The target was MAMC_01972, a UPF0235 family protein from Verrucomicrobiota. Its site for the binder, a 124-residue nanobody (VHH), spanned two helices and the neighbouring loops and strand.

Target sequence: MKGKETKSTQPSRSHSNRLIVRVVPNARRTEIAGGGDGVVRVRLQAPATEGRANEELIRFLAEVFGTRRSRVVLVRGEKAREKCLEIREWQGNGESAEGYAVRWAERAAALRGGSR

Starting nanobody: QVQLVESGGGLVQAGGSLRLSCAASGFTVSDYTMAWFRRAPGKEREFVAAISGTLGTTYYTDSVKGRFTISRDHAKNTVSLQMNSLRPEDTAVYYCARGRPFKDFTAPEGYGYWGQGTRVTVSA

The two are predicted to dock like this:
């Protein structure tokens, strides 16, 4: 019995390239502070005013994903602490953008080691 | 046409210093993660250092941390590796590489363009 199998080819999750971020501005350094529960927490070394935090976040996520700023698009939450970003042309090989960002943060933390 | 050309390698005594340079053409170095890898005889390429594109954040493998400094020069479109306190185990061919998006920046597979390498030999 196949049930409604013919509808099981319905669109898979098309938003694996989206990232929900909670930002903390005015931090000493820009870094991922945690994640893995549907929200990536990001500290930003930028003030909370006039889109400064958004500019820093986009620059930082471009670094995280190793891509250009133009591929990092703020979709929702321009004036909110919780934001949704889309990583254009994402090729995660089955890994979500959140999963990748968390893995990246662990590696970056191990390799930075100090002030640089 | 993307090109990466390393220079600055040579023979140096243990404890000495060298500065490697990577001249890039066909792209702007500050738009990409740039890295140095090295390959000792009989071994696979291993990650040495990286500098991220937009923020310029630097990363180092543990064995070189505190001794090597990666930097970039926008005006010359170059990436450099200052190597101080050199040890015989730093002997290798050093490669400059440009990163791919969405890839592990510490793995060779994360890099789509490579220079031909510059040899560093550190004698006792």
């Amino acid at each position: 019995m196949k049930g409604k199998e013919t509808k099981s080819t319905q669109p898979s999750r098309s938003h694996s390239n989206r990232l929900i971020v909670r930002v903390v501005p005015n931090a000493r350094r820009t870094e991922i502070a945690g994640g893995g529960d549907g929200v990536v927490r990001v500290r930003l070394q930028a003030p909370a005013t006039e889109g400064r935090a958004n500019e820093e976040l986009i620059r930082f996520l471009a670094e995280v994903f190793g891509t250009r700023r133009s591929r990092v698009v703020l979709v929702r939450g321009e004036k909110a602490r919780e934001k949704c970003l889309e990583i254009r042309e994402w090729q995660g090989n089955g890994e979500s953008a959140e999963g990748y960002a968390v893995r990246w943060a662990e590696r970056a933390a191990a390799l930075r080691g100090g002030s640089r | 046409q993307v090109q990466l050309v390393e220079s600055g390698g040579g023979l140096v005594q243990a404890g000495g210093s060298l500065r490697l340079s990577c001249a890039a053409s066909g792209f702007t170095v500050s738009d990409y993660t740039m890295a140095w890898f090295r390959r000792a005889p009989g071994k696979e390429r291993e990650f040495v250092a990286a500098i991220s594109g937009t923020l310029g954040t630097t990363y180092y493998t543990d064995s070189v941390k505190g001794r090597f400094t990666i930097s970039r020069d926008h005006a010359k479109n170059t990436v450099s590796l200052q190597m101080n306190s050199l040890r015989p185990e730093d002997t290798a061919v050093y490669y400059c590489a440009r990163g791919r998006p969405f890839k592990d920046f510490t793995a060779p597979e994360g890099y789509g363009y490579w220079g031909q390498g510059t040899r560093v030999t550190v004698s006792a």

Numbering ran sequentially along each chain, without an antibody scheme. At the start, the binder's CDR2 lay against target R59, F60, E63 and R112, while CDR3 reached from target F65 and W90 to W104, R107 and L111. All structures and binding effects here were computed, and only experiments could confirm them.

## Mutant 1: T57->D

Binder T57, in CDR2, hydrogen-bonded to target E63 and rested against R112. With T57->D introduced, predicted affinity held about steady, and the starting nanobody remained the working design. The aspartate formed a salt bridge with target R112, which also gained a hydrogen bond from binder Y59. Losing the E63 bond, and binder P101's contact with target T67, may have cancelled those gains.

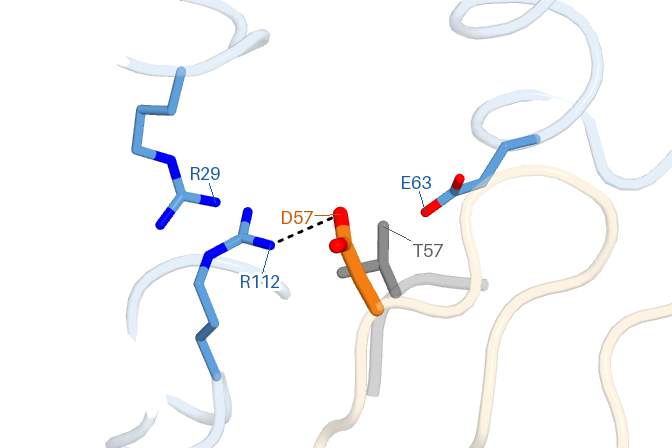
T57->D beside target R29, E63 and R112, with the old side chain gray, the new one orange and target residues blue. These views use one predicted model apiece and draw its polar contacts as dashes; some don't hold up in repeat predictions, and the text doesn't count them.

## Mutant 2: D104->T

In CDR3, binder D104 lay against target R107 and formed a salt bridge with it. Predictions placed D104->T far below the working design. No reliable bound arrangement emerged, so the threonine's contacts were unknown. Removing the negative charge that complemented the arginine was a plausible cause.

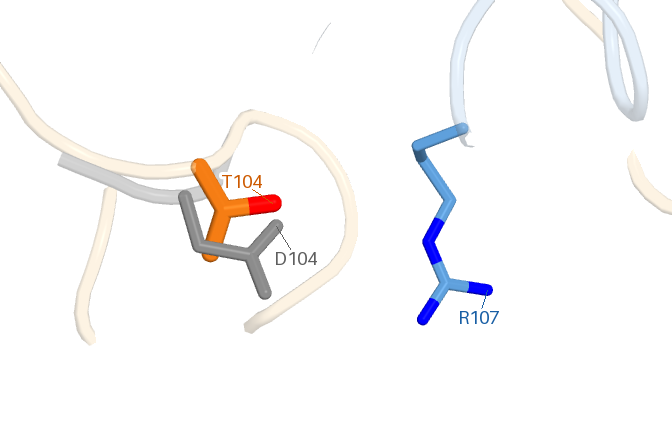
D104->T with target R107.

## Mutant 3: F105->V

F105->V altered a CDR3 residue that nestled against target W104, R107 and L111. It hurt predicted binding severely. The complex could not be modelled with confidence, but a short, branched valine probably could not fill the space occupied by the phenyl ring.

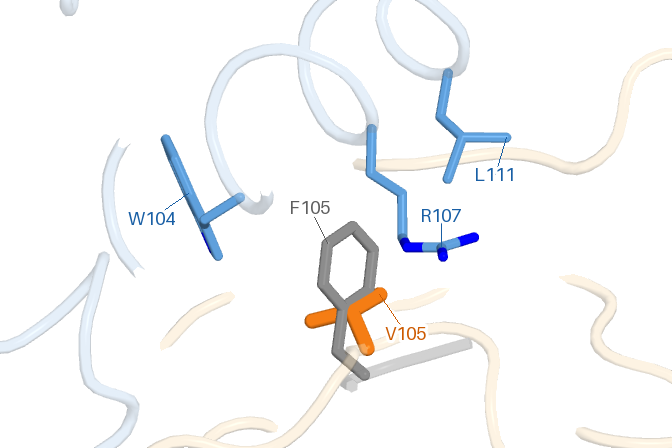
F105->V overlaid on the working design's pose, with target W104, R107 and L111.

## Mutant 4: T57->S

Binder T57 still hydrogen-bonded to target E63 and touched R112. With T57->S introduced, predicted affinity rose, and this mutant became the working design. Serine kept the E63 bond and gave up the R112 contact. That did not explain the gain, although shedding threonine's methyl group may have let CDR2 settle more comfortably.

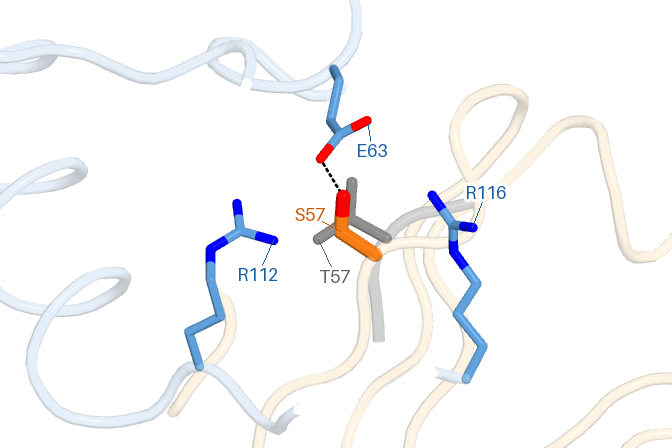
T57->S with target E63, R112 and R116.

## Mutant 5: G99->R

Binder G99, in CDR3, had no consistent contact with the target. Modelling put G99->R far above the working design, and the mutation was carried forward. The arginine hydrogen-bonded to target Y100 and the backbone of E63 and V64, and lay against G66. Binder P101 also reached target G66, while binder S57 lost its bond to target E63. A long side chain with several hydrogen-bond donors probably suited the backbone carbonyls at this helix end.

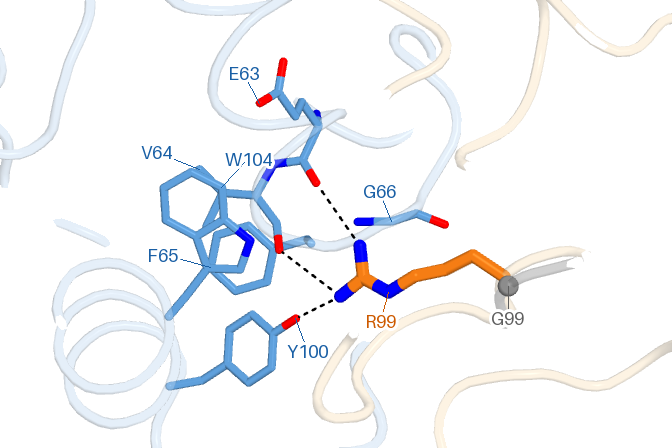
G99->R with target E63, V64, G66 and Y100.

## Mutant 6: F102->Q

F102->Q replaced a CDR3 ring that sat among target F65, T67, I87, E89, W90 and Q91, with its backbone bonded to that of F65. It sharply weakened predicted binding. Glutamine kept the backbone bond and added bonds to the E89 and Q91 backbone, but packed only against W90 and Q91. Binder R99 and K103 lost bonds to target V64 and Y100, respectively. New polar contacts apparently could not replace the ring's hydrophobic fit.

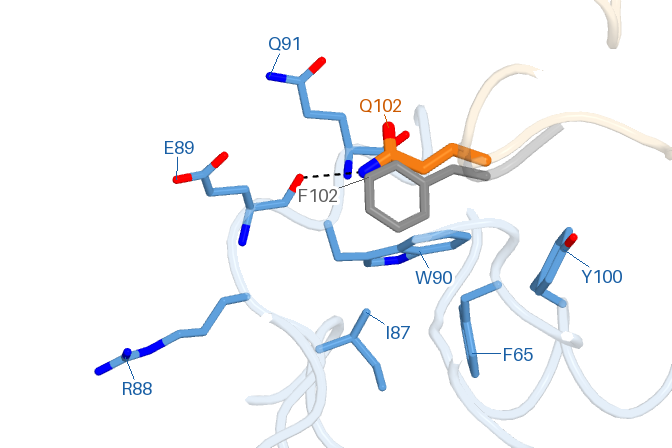
F102->Q with target F65, I87, E89, W90 and Q91.

## Mutant 7: Y59->W

Binder Y59, in CDR2, leaned on target A108, L111 and R112. With Y59->W in place, computed affinity was about the same, and tyrosine stayed. Tryptophan touched target W104, A108 and L111 and hydrogen-bonded to the A108 backbone, but left R112. This looked like an even trade between two aromatic side chains.

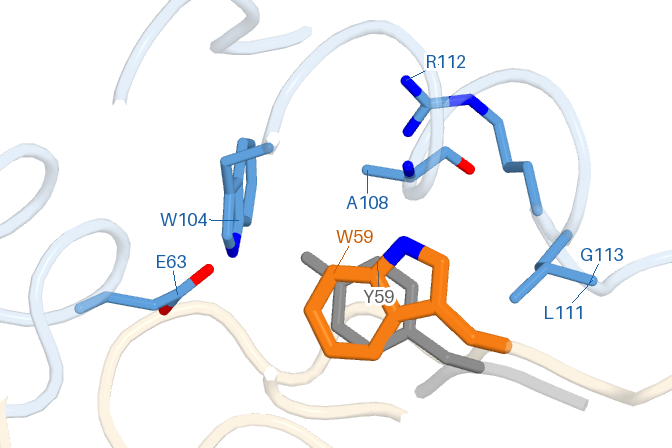
Y59->W with target W104, A108, L111 and R112.

## Mutant 8: F105->V

In the working design, now carrying T57->S + G99->R, binder F105 contacted target W104, R107 and A108. Predictions placed F105->V far below that design. Valine only grazed target L111. Despite some new packing from CDR2, binder R99 and P101 left target G66, and binder T58 lost its backbone bond to target G113. The ring seemed to help seat the wider interface.

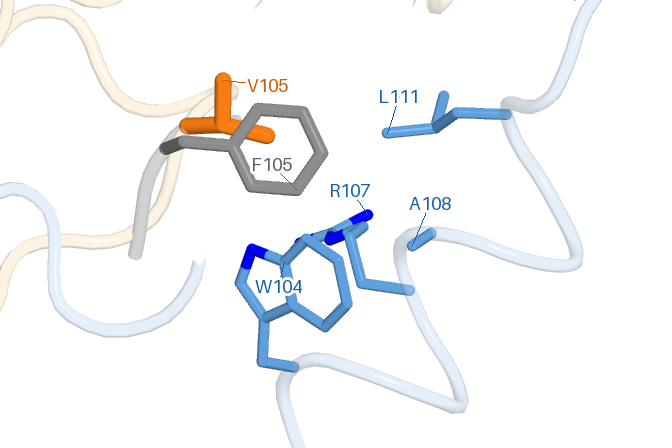
F105->V with target W104, R107, A108 and L111.

## Mutant 9: T54->Y

T54->Y changed a CDR2 residue that hydrogen-bonded to the backbone of target R59. It helped predicted binding and joined the working design. Tyrosine spread across target E56, R59, F60 and E63, and its backbone bonded to E63. The broad ring probably covered this helix face better than threonine could.

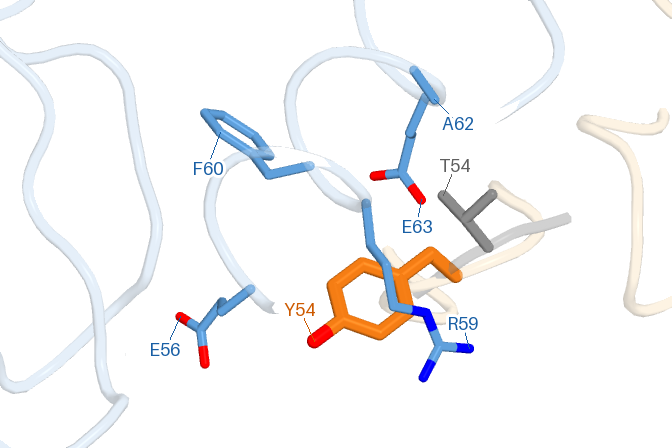
T54->Y with target E56, R59, F60 and E63.

## Mutant 10: Y59->L

The ring of binder Y59 lay over target A108, L111 and R112. With Y59->L introduced, predicted affinity fell. Leucine touched the same residues, but binder T58 lost its backbone bond to target G113, and target L111 exchanged contact with binder T106 for binder F105. A branched side chain may have supported the surrounding geometry less well than a flat ring.

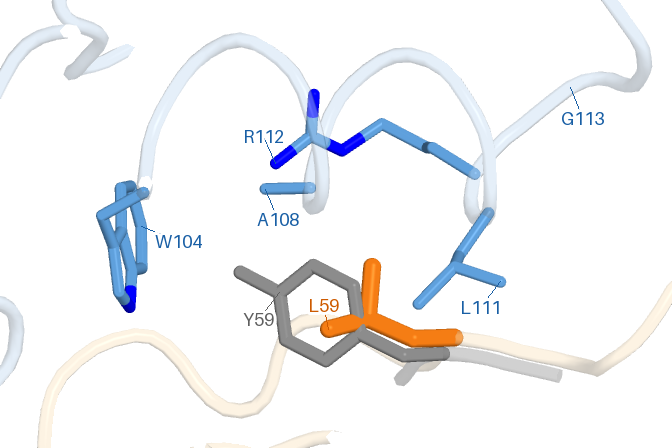
Y59->L with target A108, L111, R112 and G113.

## Mutant 11: G53->R

Binder G53, in CDR2, only brushed target E63. The calculations put G53->R below the working design. Arginine added a hydrogen bond to the backbone of target T67, so the contacts did not account for the decline. The loop may have depended on glycine's small size or backbone freedom.

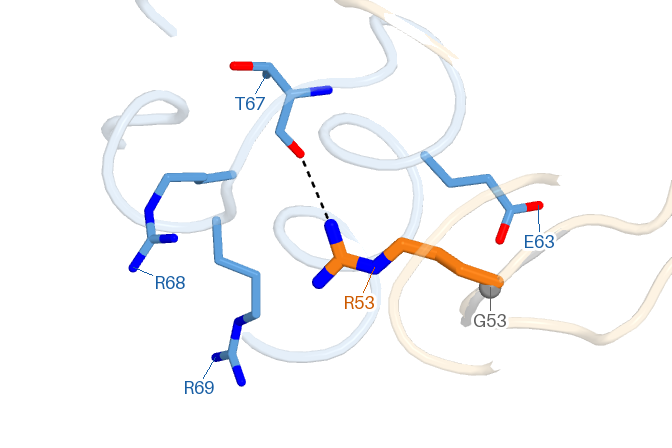
G53->R with target E63, T67, R68 and R69.

## Mutant 12: T58->E

T58->E put a charge on a CDR2 residue whose backbone bonded to that of target G113. It left predicted binding essentially unchanged and was not kept. Glutamate made the same bond, suggesting that the main chain mattered more than the side chain here.

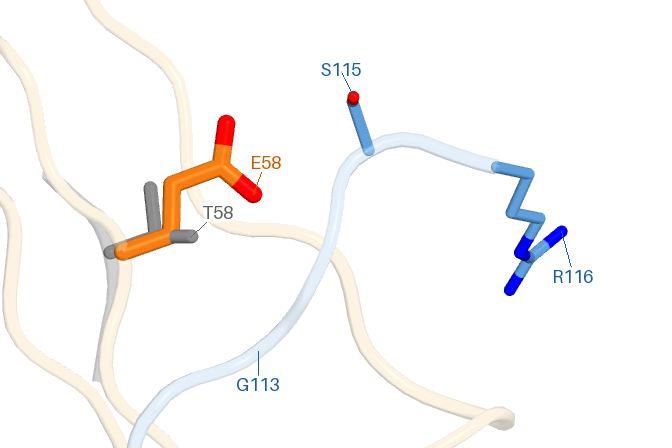
T58->E with target G113, S115 and R116.

## Mutant 13: Y54->N

Binder Y54 covered target E56, R59, F60 and E63. With Y54->N introduced, modelled affinity dropped. Asparagine retained its backbone bond to target E63 and gained a hydrogen bond to R69, but its packing shrank to R59 alone. The extra bond was apparently worth less than the surface the ring had covered.

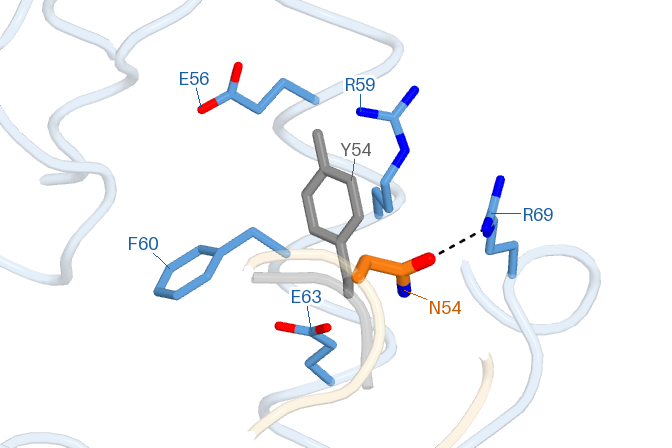
Y54->N with target E56, R59, F60, E63 and R69.

## Mutant 14: Y59->F

Y59->F removed the hydroxyl from the CDR2 ring contacting target A108, L111 and R112. Predictions placed it roughly level with the working design, which was retained. Phenylalanine preserved those contacts, so the hydroxyl probably contributed little.

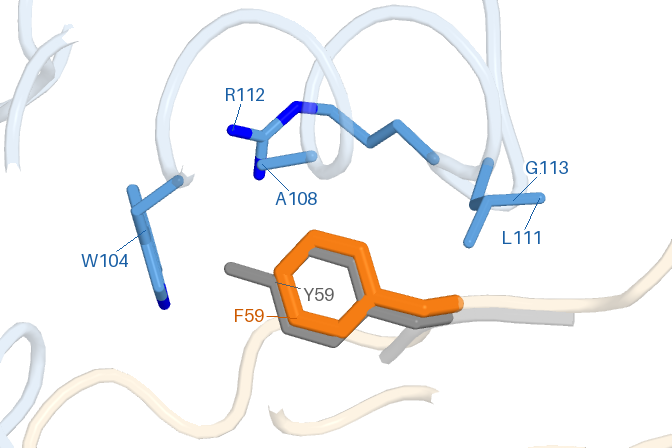
Y59->F with target A108, L111 and R112.

## Mutant 15: R99->Y

R99->Y replaced the CDR3 arginine that, by this point, rested on target G66 and hydrogen-bonded to target Y100. It hurt predicted binding. Tyrosine made the same contacts, leaving no clear local explanation. Binder D104 and F105 gained some packing, but D104 lost a salt bridge with target R103, so the cost may have come from a shift in the loop.

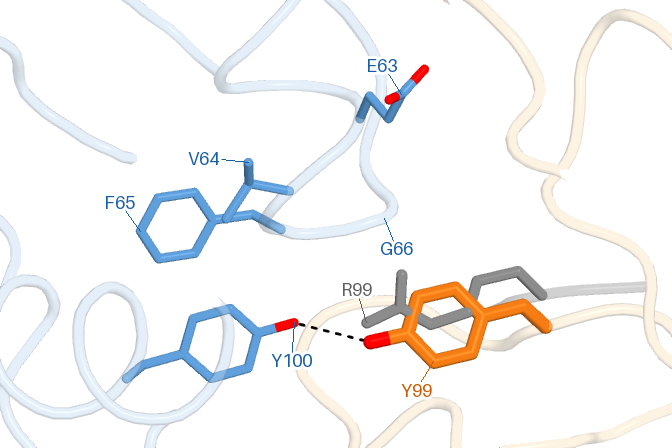
R99->Y with target E63, V64, G66 and Y100.

## Mutant 16: F102->P

Binder F102 bonded to the target F65 backbone and fitted among F65, T67, I87 and E89 through Q91. With F102->P introduced, predicted affinity fell steeply. Proline instead contacted target G92 and Y100, with a backbone bond to R103. Binder R99 left target G66, and binder D104 lost its bridge to target R103. Lacking both an aromatic ring and a backbone NH, proline probably could not hold CDR3 in its former place.

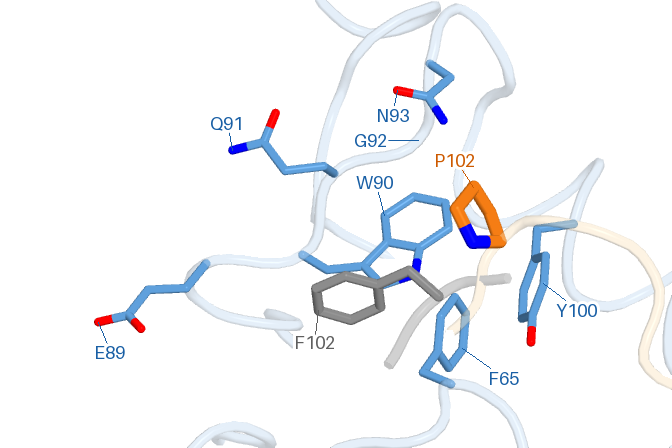
F102->P with target F65, W90, G92 and Y100.

## Mutant 17: Y59->R

Binder Y59 presented an uncharged ring to target A108, L111 and R112. Modelling placed Y59->R below the working design. Arginine kept those contacts and bonded to the A108 backbone, while binder Y32 gained a bond to target R68. However, the new positive charge sat close to target R112, and repulsion, along with loss of the ring, may have outweighed the additions.

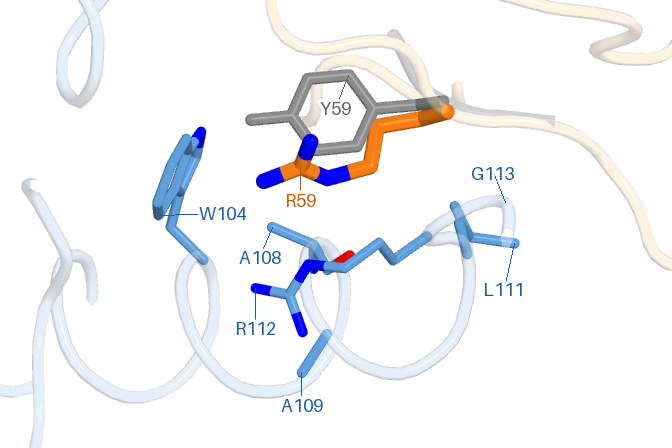
Y59->R with target A108, L111 and R112.

## Mutant 18: R100->Q

R100->Q neutralized a CDR3 residue in only glancing contact with target G66. It made no appreciable difference to predicted binding, and arginine stayed. Glutamine also just skimmed G66, consistent with a peripheral position.

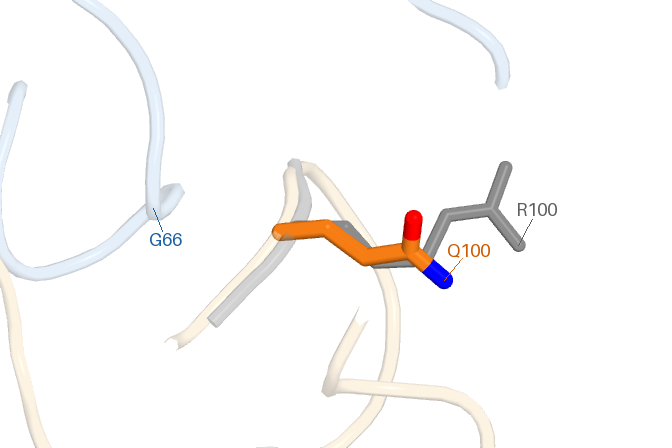
R100->Q with target G66.

## Mutant 19: F105->L

In CDR3, binder F105 pressed against target W104, R107 and A108. With F105->L introduced, computed affinity dropped sharply. Leucine scarcely reached target L111, binder Y54 lost contact with target F60, and binder R99 and P101 left target G66. As with valine, hydrophobicity alone seemed insufficient without the ring's size and shape.

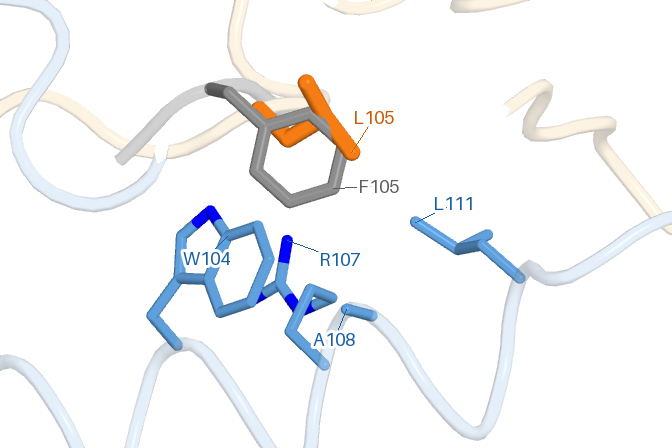
F105->L with target W104, R107, A108 and L111.

## The resulting design

The best design overall carried T54->Y + T57->S + G99->R. It was predicted to bind far better than the starting nanobody, with a confidently modelled interface.

Final sequence: QVQLVESGGGLVQAGGSLRLSCAASGFTVSDYTMAWFRRAPGKEREFVAAISGYLGSTYYTDSVKGRFTISRDHAKNTVSLQMNSLRPEDTAVYYCARRRPFKDFTAPEGYGYWGQGTRVTVSA

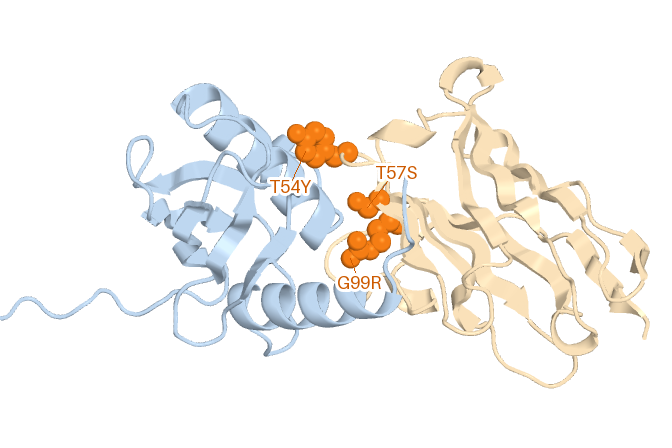
The final complex, with the target pale blue, the binder pale orange and side chains differing from the start as orange spheres.

## What the predictions favored

In the binder's CDR3, the predictions favored phenylalanine at 102, against target F65, I87 and W90, and at 105, against target W104, R107 and A108. They also favored aspartate at 104, paired with target R103 and R107, and arginine at 99, reaching target G66 and Y100.

In CDR2, they favored tyrosine at 54 across the target helix bearing F60, and an aromatic ring at 59 beside target L111, where tyrosine, phenylalanine and tryptophan were comparable. Small residues did best at binder 53 (glycine) and 57 (serine), while 58 and 100 tolerated the substitutions tried.

The changes to avoid, by these predictions, were replacing the binder's interface rings with aliphatic or polar side chains, removing the charge at 104, and putting arginine at 53 or 59. Added hydrogen bonds did not make up for a lost ring.